The target was a RusA family crossover junction endodeoxyribonuclease from an unclassified Brevundimonas, or possibly one domain of it.

Target sequence: MTEIVAFTYYGVAVPKKRPRVTMVGGFARAYTPKVTAAFEGKVRAVAAEAMIRAGADVCPDAVMVEIAFDQKMPKSWSRKKKLAMRGEPVVTQSDTDNLAKAVLDALNGIVWEDDRQVSDLRVSRRWADEDAFRMRVSLASGPGELAEVA

Its site combined a helical surface, running from K34 to A54, with loops at G55 to V58 and N108 to E113. Small residues such as G41, A45 and A48 lay among the nonpolar M51 and I52 and the charged R44, E49 and R53. The binder, a 90-residue miniprotein, faced this surface with its β-strands.

Starting binder sequence: MIKEIKKEIRKLQNPDVYEYQEEGKYPYSVVLFVGIKGNKIRLFLLIFDEDGAVVYQLIYTNYYKDKDEALDKIEKVVEEFLDKVEEKEE

Co-folded model of the target and the binder:
């Protein structure tokens, strides 16, 4: 596969879907529009730098995207639990697709023209010591991984 | 911004990347990357509103034979872009 760009983002990822705003004491906390926009802006900046360092042009072709999210282990976990869970799949939340969507939307015009160019998407979430994600974008080619299943 | 950018991009090596960041000044926050690799100079200029969303962006590539001439073009392209953004924000 021909790699176009790869980068690491450090920090908490914000999912695309906005949780319903809950009024507590008459005050609304509208985290999603502003928090999501800020996350996407930071991702856009990190990706723009990576594209320049790679000498890559905005891709007009189909791409394969790999995203590995690191989710910081809760502070409430014991040291024993953290040791056991480090690197293990995150099973307490099913919003992986929404996290991926926010990242893909942030890259429109930067890595590709439109995220519908993403023909192959691989996303994982693992417990880690710090919040981050790693991303790799490659030209898509040939049959899909499951095409050889008889 | 322009004077600082002009000064620093003249120092770029090949390959190299220059990053400029300014918060809340023109018209919002600004991030600029200028990179040289091979005979290609590229720039990404991103302008963020107060919520952190990208509201204007410029992507420009120049394939050059003369680095100084290409840097002059980059500076002019950035200036023209920022002038247009400023007009829209009036």
């Amino acid at each position: 596969m021909t790699e176009i760009v790869a980068f690491t983002y450090y920090g908490v990822a914000v999912p695309k879907k906005r949780p319903r705003v809950t009024m507590v004491g008459g005050f609304a906390r509208a985290y999603t529009p502003k928090v999501t926009a800020a996350f996407e802006g930071k991702v856009r900046a990190v990706a723009a730098e990576a594209m320049i360092r790679a000498g890559a042009d905005v891709c007009p072709d189909a791409v394969m995207v790999e995203i590995a999210f690191d989710q910081k282990m809760p502070k409430s976990w014991s040291r024993k639990k953290k040791l056991a869970m480090r690197g293990e799949p995150v099973v307490t939340q099913s919003d992986t697709d929404n996290l991926a969507k926010a990242v893909l939307d942030a890259l429109n015009g930067i890595v590709w023209e439109d995220d519908r160019q993403v023909s192959d998407l691989r996303v994982s979430r693992r417990w880690a010591d710090e919040d981050a994600f790693r991303m790799r974008v490659s030209l898509a080619s040939g049959p899909g991984e499951l095409a050889e299943v008889a | 911004m322009i004077k600082e950018i002009k000064k620093e991009i003249r120092k770029l090596q090949n390959p190299d990347v220059y990053e400029y960041q300014e918060e809340g000044k023109y018209p919002y926050s600004v991030v600029l990357f200028v990179g040289i690799k091979g005979n290609k100079i590229r720039l990404f200029l991103l302008i963020f509103d107060e919520d952190g969303a990208v509201v204007y962006q410029l992507i420009y590539t120049n394939y050059y034979k003369d680095k100084d001439e290409a840097l002059d073009k980059i500076e002019k392209v950035v200036e023209e872009f920022l002038d247009k953004v400023e007009e829209k924000e009036e």

Every structure and effect on binding described here was a computed estimate, and none was measured.

The first trial made the change G52->M in a binder loop, where the glycine had only grazed the target's A37, A38 and G41. This binder was predicted to engage the target about as tightly as the starting design, which remained the current lead. The methionine rested on A38, but that contact apparently added little.

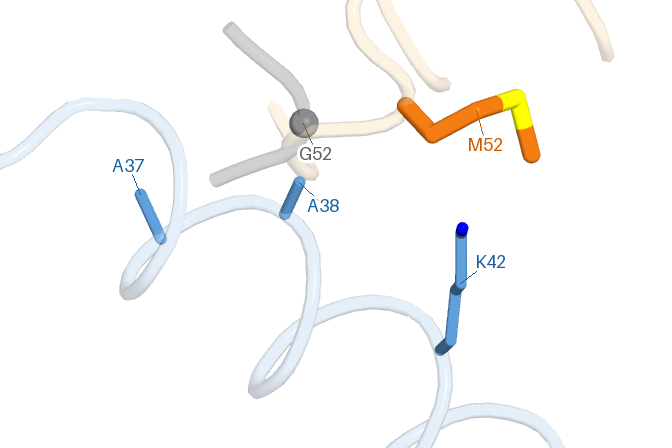
G52->M near the target's A37, A38 and K42, with the old side chain gray, the new one orange and target residues blue. Here and below, any dashes link polar atoms that lie close in one sampled model; the text goes by what most predictions agree on, which may be fewer bonds.

The second trial combined Q13->P in a loop, D16->P in the first strand and Y60->P in the fourth. None of the original residues touched the target consistently. In the prediction, the variant bound less tightly than the current lead, and it could not be placed reliably on the target. Proline lacks the backbone NH used in strand pairing, so the sheet may have suffered, although no single change could be blamed.

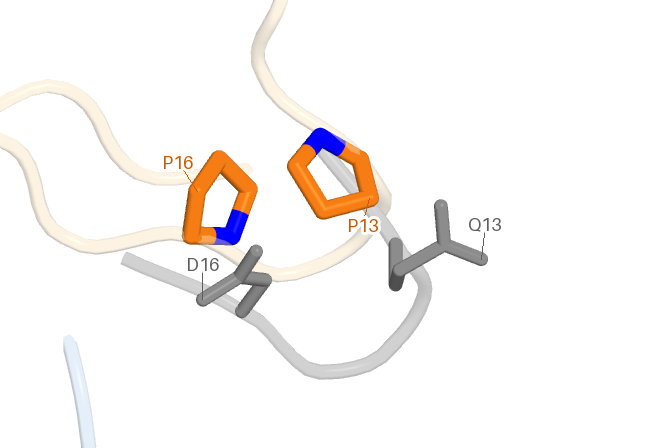
D16->P and Q13->P, with no target residue near enough to be drawn.

The third trial returned to the lightly touching loop glycine with G52->Y. The computed effect on binding was essentially nil. Like methionine, tyrosine lay against the target's A38, suggesting that this position had room for bulk but little use for it.

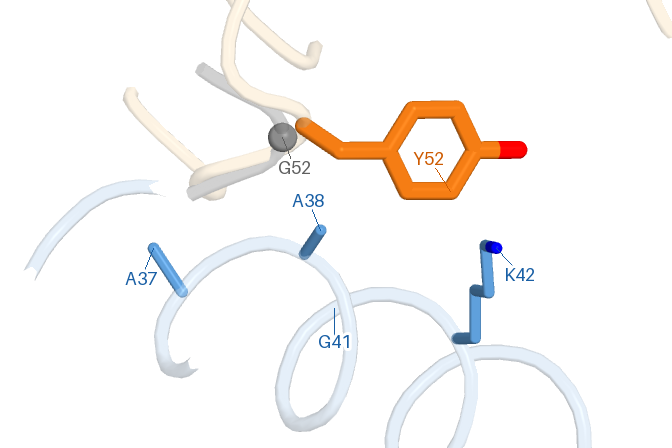
G52->Y near the target's A37, A38, G41 and K42.

The fourth trial introduced I59->R in the fourth strand, where isoleucine had just brushed the target's G109. The result was predicted to be a far better binder and became the current lead. The arginine lay along the target's V58 and formed a salt bridge with E113. Elsewhere, the binder's R42 gained a backbone hydrogen bond to the target's G55, and its Q57 bonded to the target's R44, while the binder's F33, K37 and K40 gave up contacts. Arginine probably suited the spot because its long stem could cover a nonpolar residue while its charged tip reached an acid beyond the range of isoleucine.

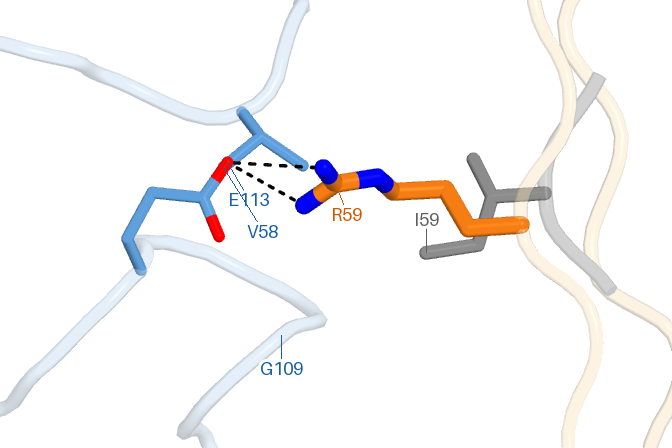
I59->R with the target's V58, G109 and E113.

The fifth trial tested V17->S in the first strand, replacing a valine that sat against the target's I52 and R53. Modelled binding declined. Serine kept only a faint touch on I52, and a new hydrogen bond from the binder's R59 to the backbone of the target's G109 did not compensate. The small polar side chain likely left too much of the nonpolar patch uncovered.

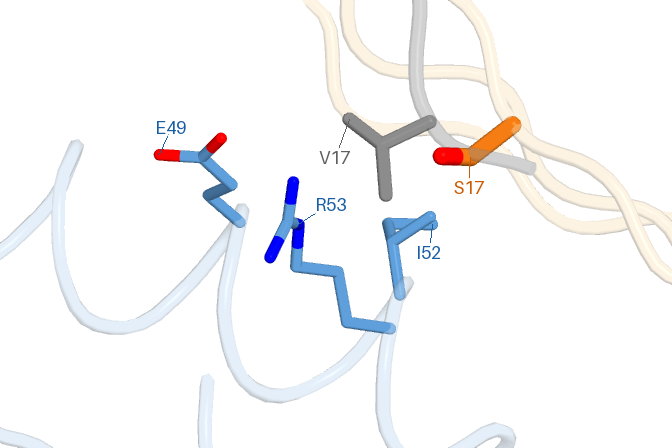
V17->S beside the target's E49, I52 and R53.

The sixth trial made A53->M at a binder loop alanine that rested on the target's A37. The complex was expected to form less readily than with the current lead. Methionine touched the same A37 and found no further partner, so the contacts offered no clear reason for the loss.

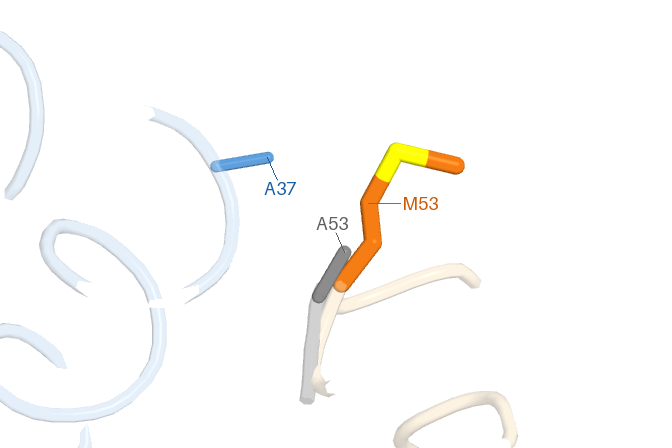
A53->M next to the target's A37.

In the seventh trial, F48->V replaced a phenylalanine in the third strand that lay over the target's G41. This binder was predicted to engage the target far less tightly than the current lead, and no dependable bound arrangement emerged. A glycine leaves a shallow hollow on a helix, which a broad ring can cover and a short valine presumably could not.

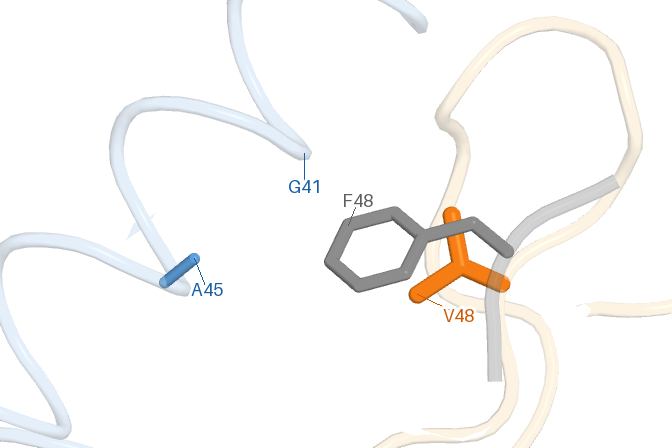
F48->V opposite the target's G41 and A45.

The eighth trial made V54->Q, at a binder loop valine in contact with the target's G41 and R44. Predicted binding fell far below that of the current lead. Glutamine lay against R44 and hydrogen-bonded to it, but the contact with G41 disappeared, as did those of the binder's A53 with the target's A37 and the binder's R42 with the backbone of the target's G55. The longer polar side chain may have disturbed the seating of the loop, a cost that new hydrogen bonds here and elsewhere did not repay.

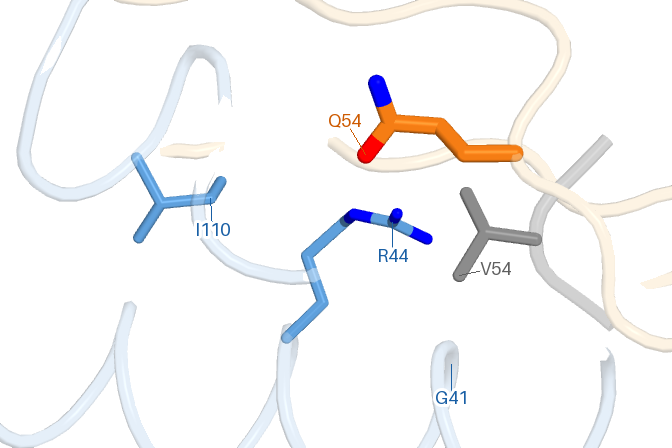
V54->Q with the target's G41, R44 and I110.

The ninth trial combined F44->I, V54->A and Y63->D. The binder's F44, in the third strand, had touched the target's A48, I52 and I110, its V54 had touched G41 and R44, and its Y63 had no lasting partner. Together the changes improved computed binding, and all three passed into the current lead.

Isoleucine kept A48 and I52, alanine only skimmed R44, and aspartate made no stable contact. The binder's F33 regained the target's I52 and its K37 regained a backbone hydrogen bond to the target's A54, while its K40 lost a salt bridge to the target's D57. Smaller side chains may have let the sheet settle better, but the credit could not be divided among the changes.

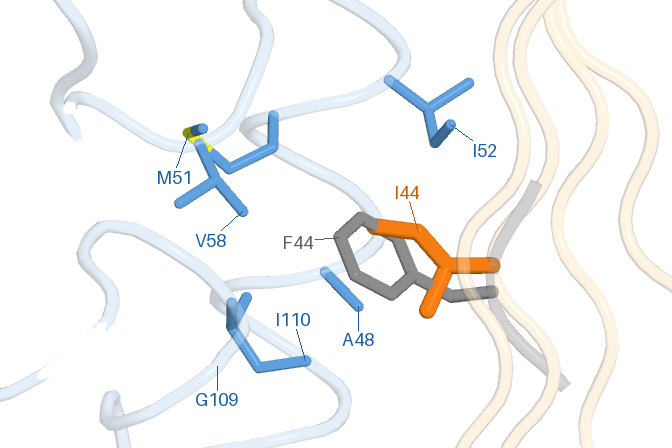
F44->I among the target's A48, M51, I52, V58, G109 and I110.

The tenth trial made F33->Y in the second strand, where the ring spanned the target's A45, A48, E49 and I52. The prediction was a neutral change, and it was not kept. Tyrosine retained all of those partners except A45, so the shared aromatic ring probably did most of the work.

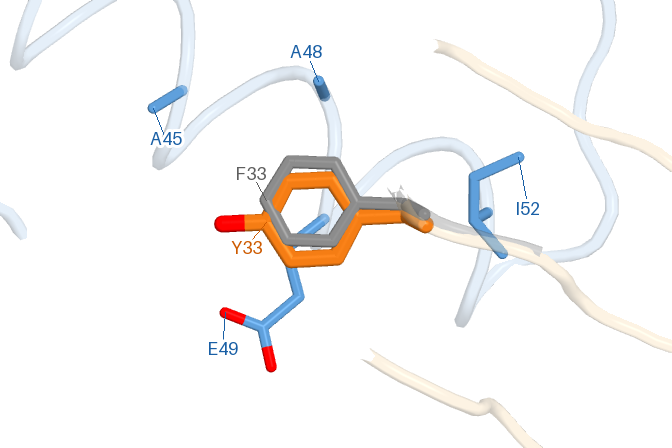
F33->Y over the target's A45, A48, E49 and I52.

The eleventh trial reversed a charge in the first strand with E19->K. The binder's glutamate had sat close to the target's likewise negative E49. Modelled binding improved, and the variant became the current lead. Lysine made only glancing contact with E49, while the binder's R59 came to rest on the target's G109. With no salt bridge evident at the lysine, the gain probably came from relieving repulsion, perhaps aided by longer-range attraction.

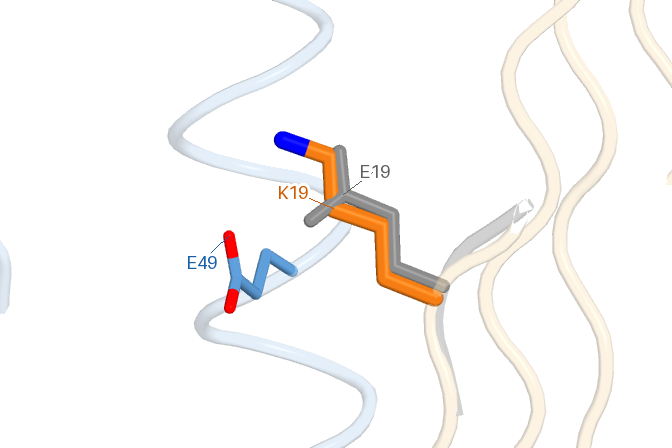
E19->K facing the target's E49.

The twelfth trial introduced K37->Y in the second strand. The lysine had lain against the target's A54 and G55 and hydrogen-bonded to the backbone of that alanine. The complex was expected to form about as readily as before, so the lysine stayed. Tyrosine covered the same residues without the hydrogen bond, suggesting that the bond was dispensable or that the ring made up for it.

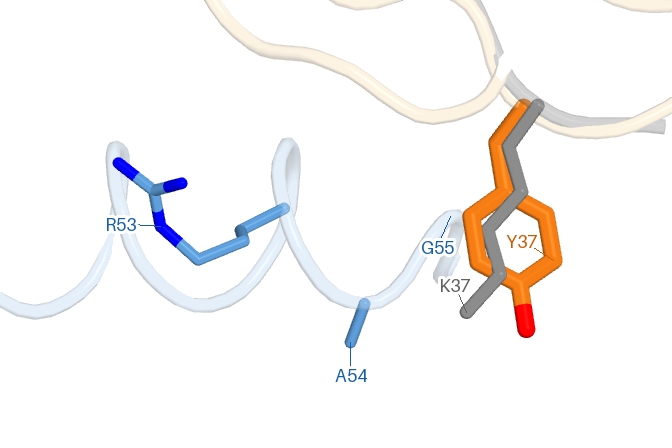
K37->Y beside the target's R53, A54 and G55.

The thirteenth trial made L43->W in the third strand, at a leucine that scarcely reached the target's I52. This binder was predicted to hold the target less tightly than the current lead. Tryptophan did no more against I52, and the binder's R59 no longer rested on the target's G109, though some contacts appeared elsewhere. Since neighbors along a strand point opposite ways, the large ring may have crowded the binder's own interior.

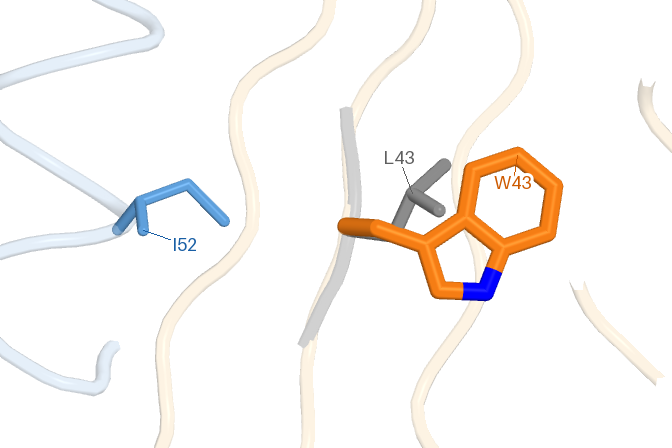
L43->W near the target's I52.

The fourteenth trial trimmed the isoleucine touching the target's A48 and I52 with I44->A. The variant was predicted to bind about as well as the current lead and was not adopted. Alanine kept only I52. The binder's Q57 and R59 traded backbone hydrogen bonds at the target's G109 for others, Q57 with N108 and R59 with A56 and I110. A large side chain therefore seemed unnecessary here, perhaps because the nearby polar groups could readjust.

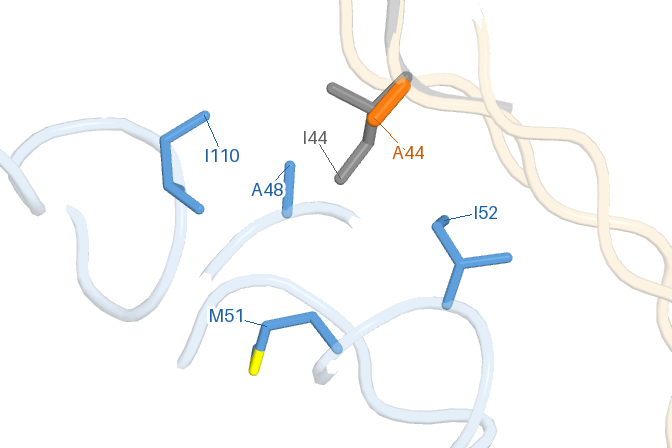
I44->A with the target's A48, M51, I52 and I110.

The fifteenth trial revisited the ring over the target's G41 with F48->Q. The change reduced computed binding. Glutamine hydrogen-bonded to the backbone of G41, while the binder's Q57 lost its bond to the target's G109. As with valine, the likely shortcoming was the missing flat, nonpolar face, which a polar contact did not replace.

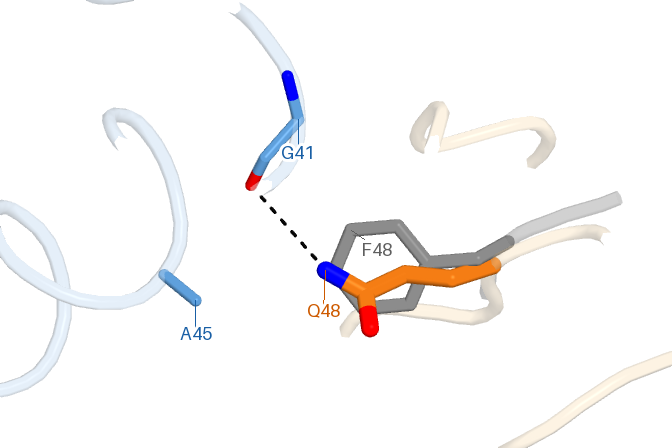
F48->Q opposite the target's G41 and A45.

The sixteenth trial made T61->S in the fourth strand, where threonine hydrogen-bonded to the target's D57. Predicted binding was about the same, and the current lead stood. Serine formed no persistent contact, implying that the threonine's bond contributed little.

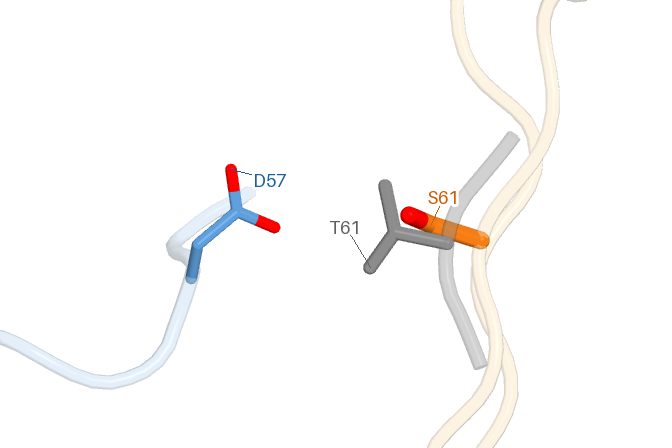
T61->S near the target's D57.

The best design overall came from the eleventh trial and carried E19->K, F44->I, V54->A, I59->R and Y63->D. It was predicted to bind far better than the starting design, with a confidently modelled interface.

Final binder sequence: MIKEIKKEIRKLQNPDVYKYQEEGKYPYSVVLFVGIKGNKIRLILLIFDEDGAAVYQLRYTNDYKDKDEALDKIEKVVEEFLDKVEEKEE

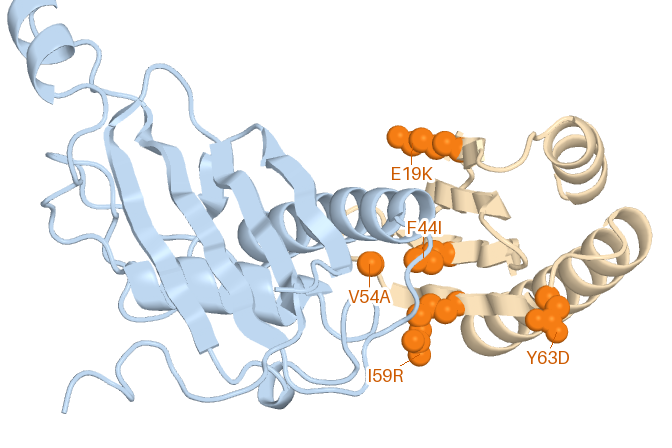
The final complex, with the target pale blue, the binder pale orange and side chains that differ from the start shown as orange spheres.

The predictions favored a binder that covered the target's helix with nonpolar side chains and complemented its acids. That meant phenylalanine at binder position 48 over the target's G41, valine at 17 against I52 and R53, and an aromatic ring at 33 across A48, E49 and I52. Arginine at 59, reaching the target's E113, gave the largest gain, and lysine was preferred to glutamate at 19, near E49. The binder's R42, L46, D51 and Q57 also contacted the target but were never varied. Binder positions 37, 44, 52 and 61 tolerated the alternatives tried.

The predictions disfavored valine or glutamine at binder position 48, serine at 17, bulkier residues at 43 and 53, glutamine at 54, and the set of prolines that included strand positions. Added hydrogen bonds did not make up for lost nonpolar cover on the target's helix.